# Substitutions in a minibinder against the toxin CcdB

The surface that this binder covered on the toxin CcdB, from Burkholderiaceae, ran from a hydrophobic stretch of helix, across exposed strands, to loops bearing polar and charged side chains. Every structure and outcome here came from computational prediction, with no confirmation by experiment.

The target sequence was: MARFDLYKNPSSRSKAISPFLLDVQSDHLGNLISRVVIPLTRVTGNYTASKVAQDLSPIFEIEGEQFVLETPLLGAFRTGDLGPAIGTLKNDQERISAALDCLFGAF

The starting minibinder, 83 residues long, was: SRRQREAVKEVLKNAAEEARAIAEGDDEEEFLLAAYADLFLLFRSLGGSITPEELARDVGRADPNFSKKYLERLVEILKRKLQ

This is the structural model for those sequences.
């Protein structure tokens, strides 16, 4: 499991709205039991009303559909609950890093 | 900045709610300790200046069920990681 890997969202509460989680864990050496993740939310009517700047919550295409990276909803999951990686956004890492900078204040 | 600190507080609140909603088993507090430490490292890697004590205070407010014992352990772990 590597930074920027994609996972299916295991949460029955939220997977209908946000089917994928993006791994953004910054330190692989110190923690194997949890991963810091950001949900990816399917672009539908409700999310267009939030007026989220593309720098903070960029849109990615996954399997032909568009998803918003909900950077402010960053959370953590047990490593054992995530299942296998189903893809990666490594090629988009600069856009993801910019979103994190936007959330926590680029310095 | 005040806006950055408010964003950190909202992230911690959301992370605590999600972790508690999916947490199972006897190691819930150990999982949360690891998760909060990882969030600190993420905040610092992005140029944030949050201290271990500031993070622990914000965690205690965002997750009132996280005990003082574990908050003290969190500070110790974070100070060690900054060395």
């Amino acid at each position: 499991m590597a930074r920027f890997d994609l996972y299916k969202n295991p949460s029955s509460r939220s997977k209908a709205i946000s089917p994928f989680l993006l791994d953004v864990q910054s330190d692989h050496l110190g923690n194997l039991i949890s991963r810091v993740v950001i949900p990816l939310t399917r672009v539908t009517g409700n999310y267009t009303a939030s007026k989220v700047a593309q720098d903070l919550s960029p849109i990615f295409e996954i399997e032909g559909e568009q998803f918003v990276l909900e950077t402010p909803l960053l959370g953590a999951f047990r490593t054992g609950d995530l299942g296998p990686a189903i893809g990666t956004l490594k090629n988009d890492q600069e856009r993801i890093s910019a979103a994190l900078d936007c959330l926590f204040g680029a310095f | 900045s005040r806006r950055q600190r408010e964003a950190v507080k909202e992230v911690l609140k959301n992370a605590a709610e999600e972790a508690r909603a999916i947490a199972e088993g006897d190691d819930e507090e150990e999982f949360l300790l690891a998760a909060y430490a990882d969030l600190f490292l993420l905040f610092r890697s992005l140029g944030g200046s949050i201290t271990p004590e500031e993070l622990a205070r914000d965690v205690g407010r965002a997750d009132p069920n996280f005990s003082k014992k574990y908050l003290e352990r969190l500070v110790e772990i974070l100070k060690r990681k900054l060395q």

Two binder helices met this surface. On the first, V11 lay against target L74 and F104, and E18 paired with target R13. On the second, F31, L39, F43 and L46 made packing contacts, while D38 supplied hydrogen bonds. Each variant was built on the best design so far, the incumbent, and compared with it. Substitutions always refer to the binder.

1. A19I+I22Q changed two residues of the first helix: A19, which had no steady partner, and I22, which rested on target F77. One would expect this variant to bind far more tightly than the starting design, and it became the incumbent. I19 reached target G75 and A76, while Q22 kept the F77 contact and, like binder A23, made a backbone hydrogen bond with target R78. Added packing and a better-seated helix end probably helped, although neither substitution was tested alone.

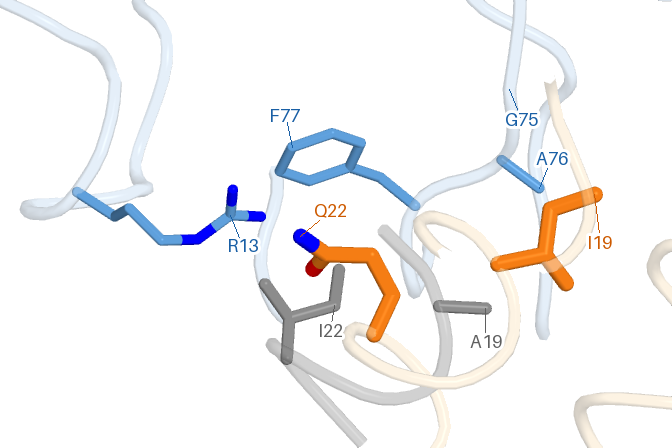
A19I+I22Q beside target R13, G75, A76 and F77, with old side chains in gray, new ones in orange and target residues in blue. Here and below, any dashes link polar atoms that lie close in one sampled model; only those that persist from model to model count as bonds in the text.

2. F31W enlarged a ring on the second helix that nestled among target S34, A76, F77 and R78. The prediction was for much weaker binding than the incumbent's. The variant could not be placed reliably on the target, so its contacts were unknown. Perhaps the indole was too bulky for a site that accommodated a phenyl ring.

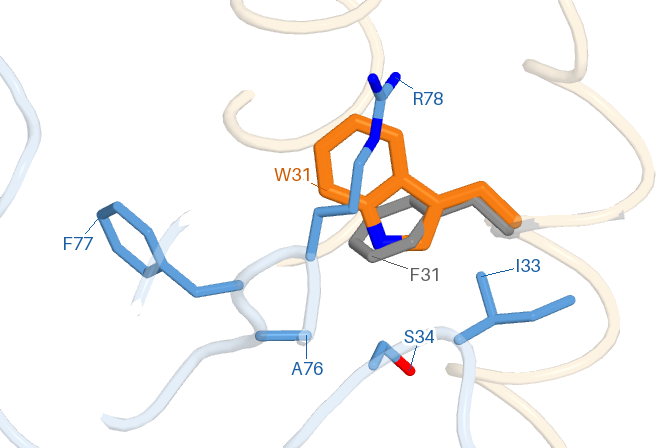
F31W with target I33, S34, A76, F77 and R78.

3. S45E put an acid farther along the second helix, where serine had made no lasting contact. Under this substitution, predicted affinity went up, and the variant took over as incumbent. E45 formed a salt bridge with target R3 and a hydrogen bond with target S26. The longer, charged side chain apparently reached partners that serine could not, outweighing the loss of packing by binder V11 and L39 against target L74.

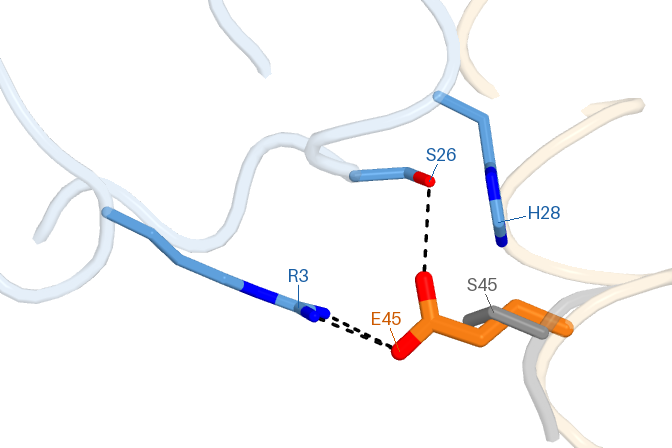
S45E with target R3, S26 and H28.

4. A23E replaced a small residue at the end of the first helix that had a backbone hydrogen bond with target R78. The computed verdict for binding was severe impairment. E23 only grazed R78, and the backbone bonds from binder positions 22, 23 and 24 to that arginine all disappeared. An acid near an arginine can look attractive, but its bulk seemed to prevent the close approach of the main chain.

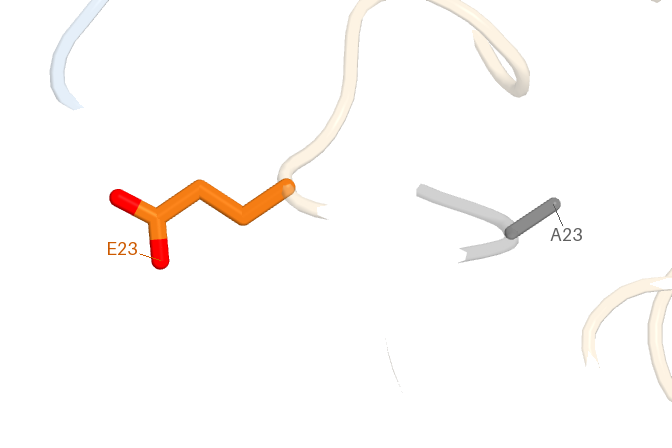
A23E, with the old binder laid onto the new pose and no target residue near enough to be drawn.

5. E18D+D38K altered two acids. By then E18 only skimmed target R13 and L73 through G75, whereas D38 hydrogen-bonded to target Q25 and S34. One would expect the pair to bind far more weakly than the incumbent. D18 made a salt bridge with R13 and K38 lay along target Q25, L29 and N31, but the binder shifted, and its V11 left target F104. The long lysine may have fitted poorly in this polar site, though the two effects were not separated.

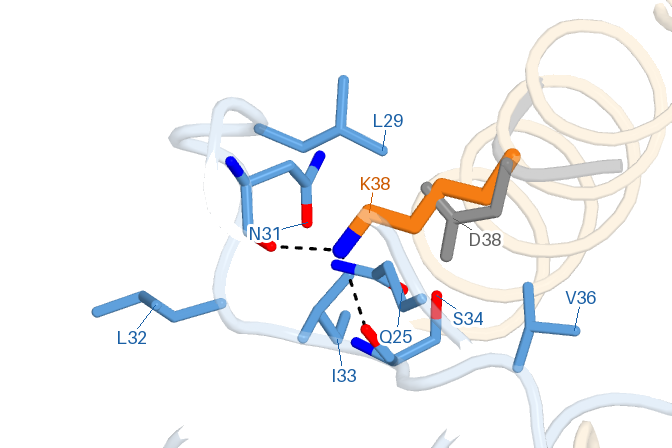
D38K among target Q25, L29, N31, S34 and their neighbours.

6. L39D placed a charge in the middle of the second helix, where leucine had leaned on target V36. The variant was predicted to show much weaker binding than the incumbent. No dependable arrangement of the complex emerged. A likely explanation was the cost of stripping water from a carboxylate and burying it against a hydrophobic surface.

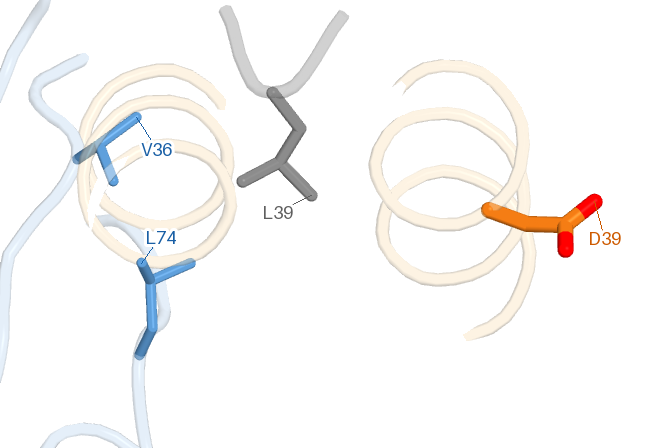
L39D laid onto the earlier design's pose, beside target V36 and L74.

7. A35V+L42H changed two lightly engaged residues of the second helix, A35 near target S34 and A76, and L42 near a patch including target V24, V36 and L74. Modelled affinity fell sharply. V35 pressed against A76 and H42 against target L29, while binder Q22 lost its backbone bond to target R78. Either extra bulk at 35 or a polar ring at 42 could have disturbed how the helices sat.

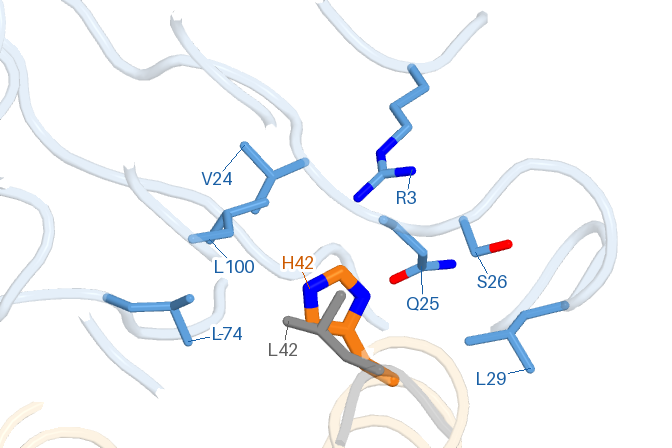
L42H with target R3, V24, Q25, S26, L29, L74 and L100.

8. A35S+E45R added a hydroxyl near target S34 and A76, and reversed the charge of the glutamate that held target R3 and S26. The predicted result was a large loss of binding. S35 hydrogen-bonded to S34, and R45 kept a bond to S26 but brought its positive charge close to R3. Repulsion in place of a salt bridge was a plausible cause, although the serine may have contributed.

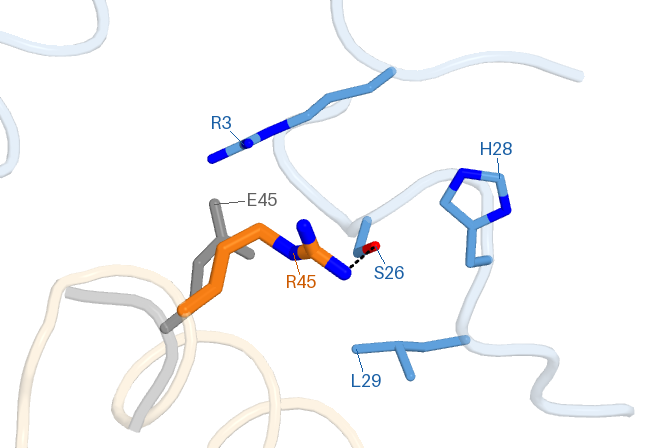
E45R with target R3, S26, H28 and L29.

9. E45D shortened that same partner of target R3 and S26 by one methylene. One would expect this variant to bind about as tightly as the incumbent, which stayed in place. D45 retained the hydrogen bond to S26 without the salt bridge. That suggested a direct ion pair was dispensable, provided an acid remained nearby and reached the serine.

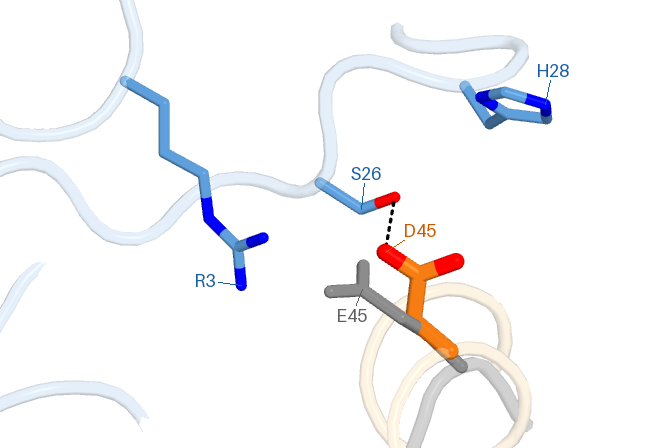
E45D with target R3, S26 and H28.

10. Q4R+F31L changed a first-helix glutamine that brushed target F104, together with the ring lodged among target S34, A76, F77 and R78. Binding was predicted to be far weaker than the incumbent's. R4 settled against F104, but L31 kept only R78, and binder Q22 and A23 lost their backbone bonds to that residue. Leucine seemed to fill the ring's place poorly, though this pair alone could not establish that.

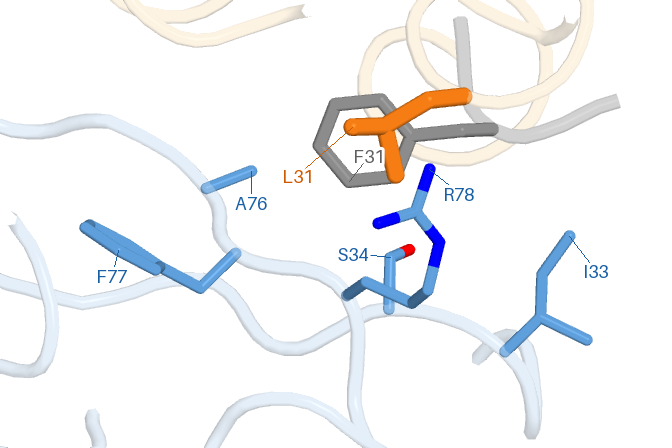
F31L with target I33, S34, A76, F77 and R78.

11. E24F+D38N replaced a loop residue with a backbone bond to target R78, and the aspartate bonded to target Q25 and S34. Under these substitutions, computed affinity went down. F24 preserved the backbone bond and N38 still found hydrogen bonds to Q25 and the target main chain, but binder A23 lost its link to R78. With so much retained, the contacts did not clearly explain the decline.

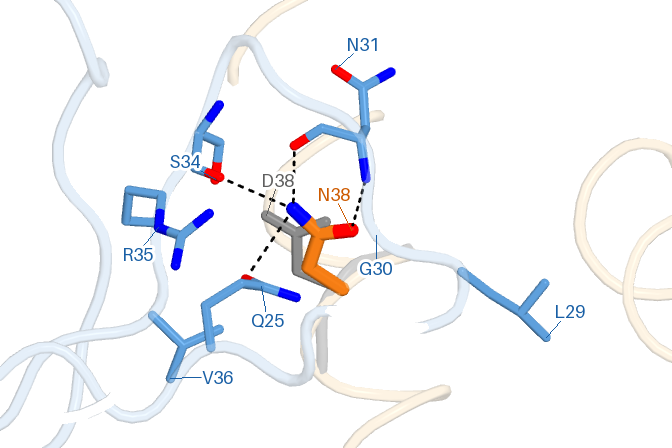
D38N among target Q25, G30, N31, S34 and their neighbours.

12. A21V+G48V introduced two valines, one in the first helix where alanine scarcely reached target R13, and one in the loop after the second helix, where glycine had no steady contact. The computed verdict for binding was improvement, and both were carried forward in a new incumbent. V21 lay against R13, and V48 against target F104, which binder V8 now touched too. Extending nonpolar contact at the margins probably helped, though each valine's share was unknown.

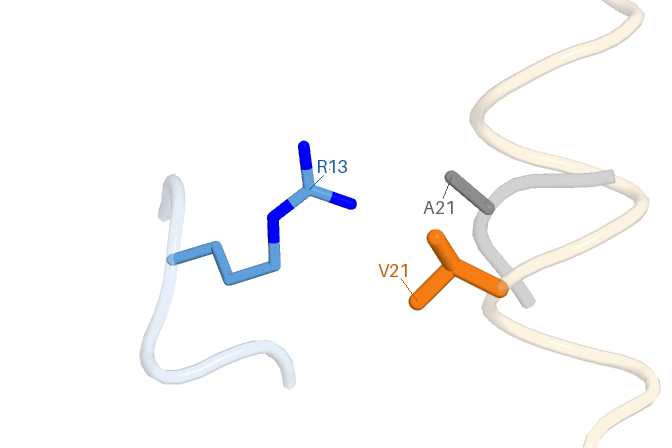
A21V beside target R13.

13. F31M+F43L removed two aromatic rings from the second helix, one facing target S34 and A76 through R78, the other target F104. One would expect this variant to hold the target much more weakly than the incumbent. L43 still met F104, whereas M31 touched only target I33 and R78, and binder Q22 lost its backbone bond to R78. The contacts pointed toward position 31, without excluding a cost at 43.

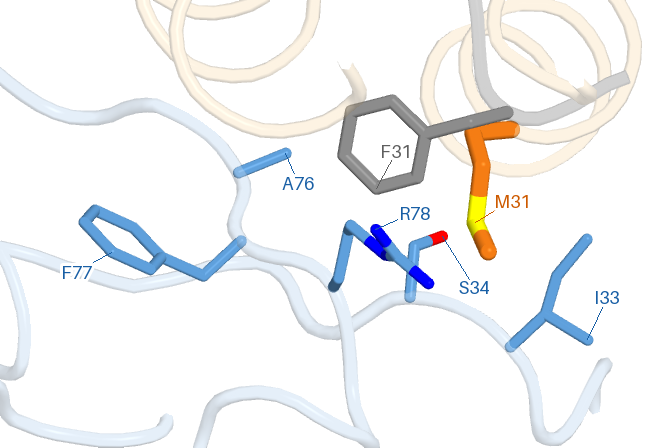
F31M with target I33, S34, A76, F77 and R78.

14. F31L+L41E paired leucine at that same strand-facing position with an acid in place of L41, which had rested on target L29. The prediction was for binding far below the incumbent's. L31 reached only target I33 and R78, and E41 left L29 for marginal contact with target S26 and H28. Both substitutions gave up hydrophobic packing, so either might have been costly.

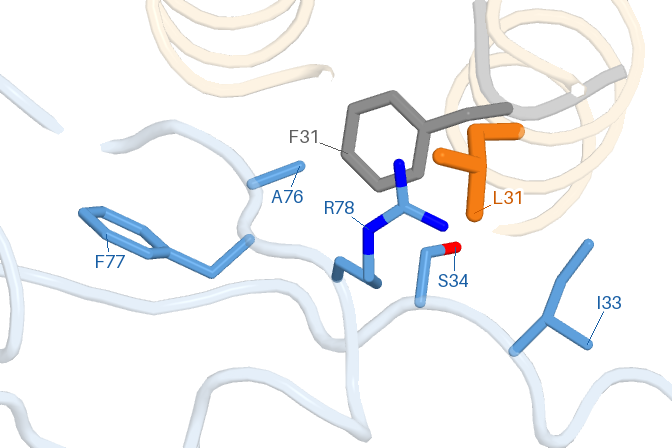
F31L, from F31L+L41E, with target I33, S34, A76, F77 and R78.

15. F31L then came alone, replacing the ring that spanned target S34, A76, F77 and R78. Predicted affinity dropped steeply. L31 touched target I33, S34 and R78 but missed A76 and F77, and binder Q22 again lost its backbone bond. This substitution was therefore sufficient for a large loss, presumably because a branched side chain could not cover the strands as a flat ring did.

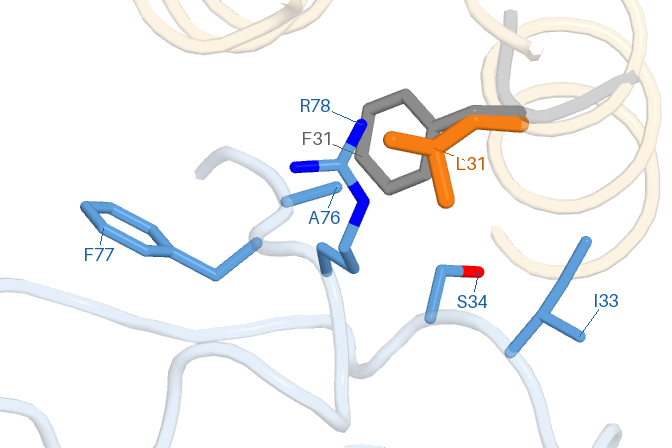
F31L alone, with target I33, S34, A76, F77 and R78.

16. F31E+A34Q put polar side chains in place of that ring and of the alanine one turn along, which sat against target I33. The modelled verdict was heavily impaired binding. E31 formed a salt bridge with target R78 but lost the ring's other partners, and Q34 made only glancing contacts. The new ion pair apparently could not repay the lost packing.

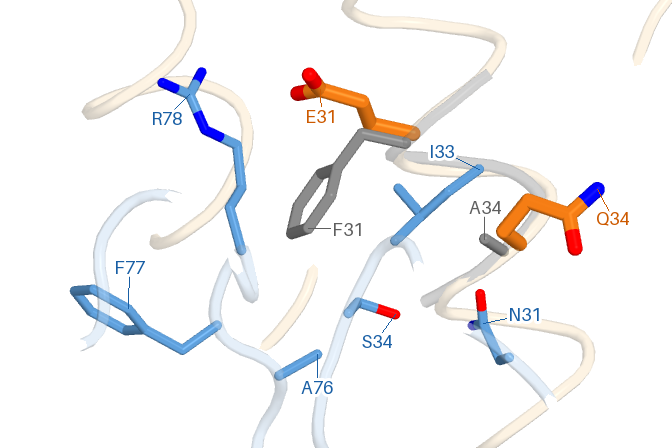
F31E+A34Q with target N31, I33, S34, A76, F77 and R78.

17. A34N exchanged the alanine against target I33 for a small amide. One would expect binding on par with the incumbent's, and the substitution was not kept. N34 lay against I33 as alanine had, suggesting room for a somewhat larger, polar residue but little to gain from it.

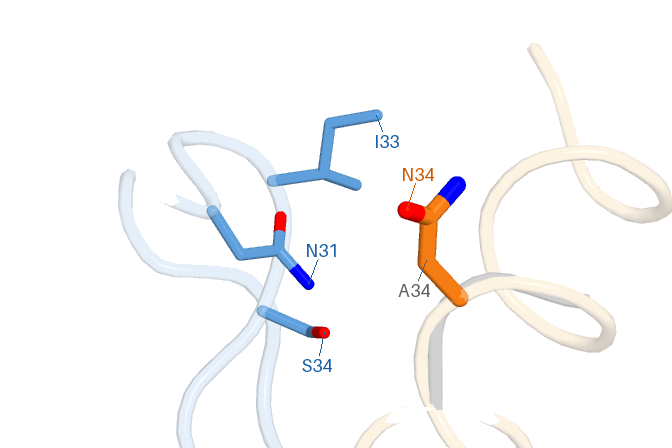
A34N with target N31, I33 and S34.

The best design overall was variant 12, which carried A19I+A21V+I22Q+S45E+G48V. It had a confidently modelled interface and was predicted to bind far more tightly than the start.

Its sequence was: SRRQREAVKEVLKNAAEEIRVQAEGDDEEEFLLAAYADLFLLFRELGVSITPEELARDVGRADPNFSKKYLERLVEILKRKLQ

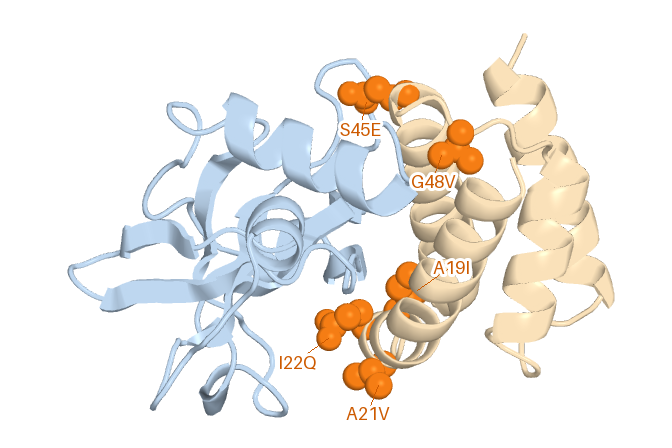
The whole final complex, with the target in pale blue, the binder in pale orange and side chains that differ from the start as orange spheres.

What the predictions favored most consistently was phenylalanine at binder position 31, spanning target S34, A76, F77 and R78. Tryptophan and leucine each fared badly alone, as did methionine and glutamate in pairs. Nearby, they favored binder I19 and Q22 together, against target A76 and F77, and a small residue at 23 that let the backbone approach target R78.

Elsewhere, the favored binder kept hydrophobic L39 on target V36 and gathered V11, F43, L46 and V48 around target F104, with V21 against target R13. Its polar anchors were D38, bonded to target Q25, N31 and S34, and an acid of either length at 45, near target R3 and S26. Position 34 accepted alanine or asparagine. The predictions argued against acids at binder positions 23 and 39 and, less certainly because the evidence came from pairs, against positive charge at 38 or 45, larger residues at 35, and polar replacements for the leucines at 41 and 42.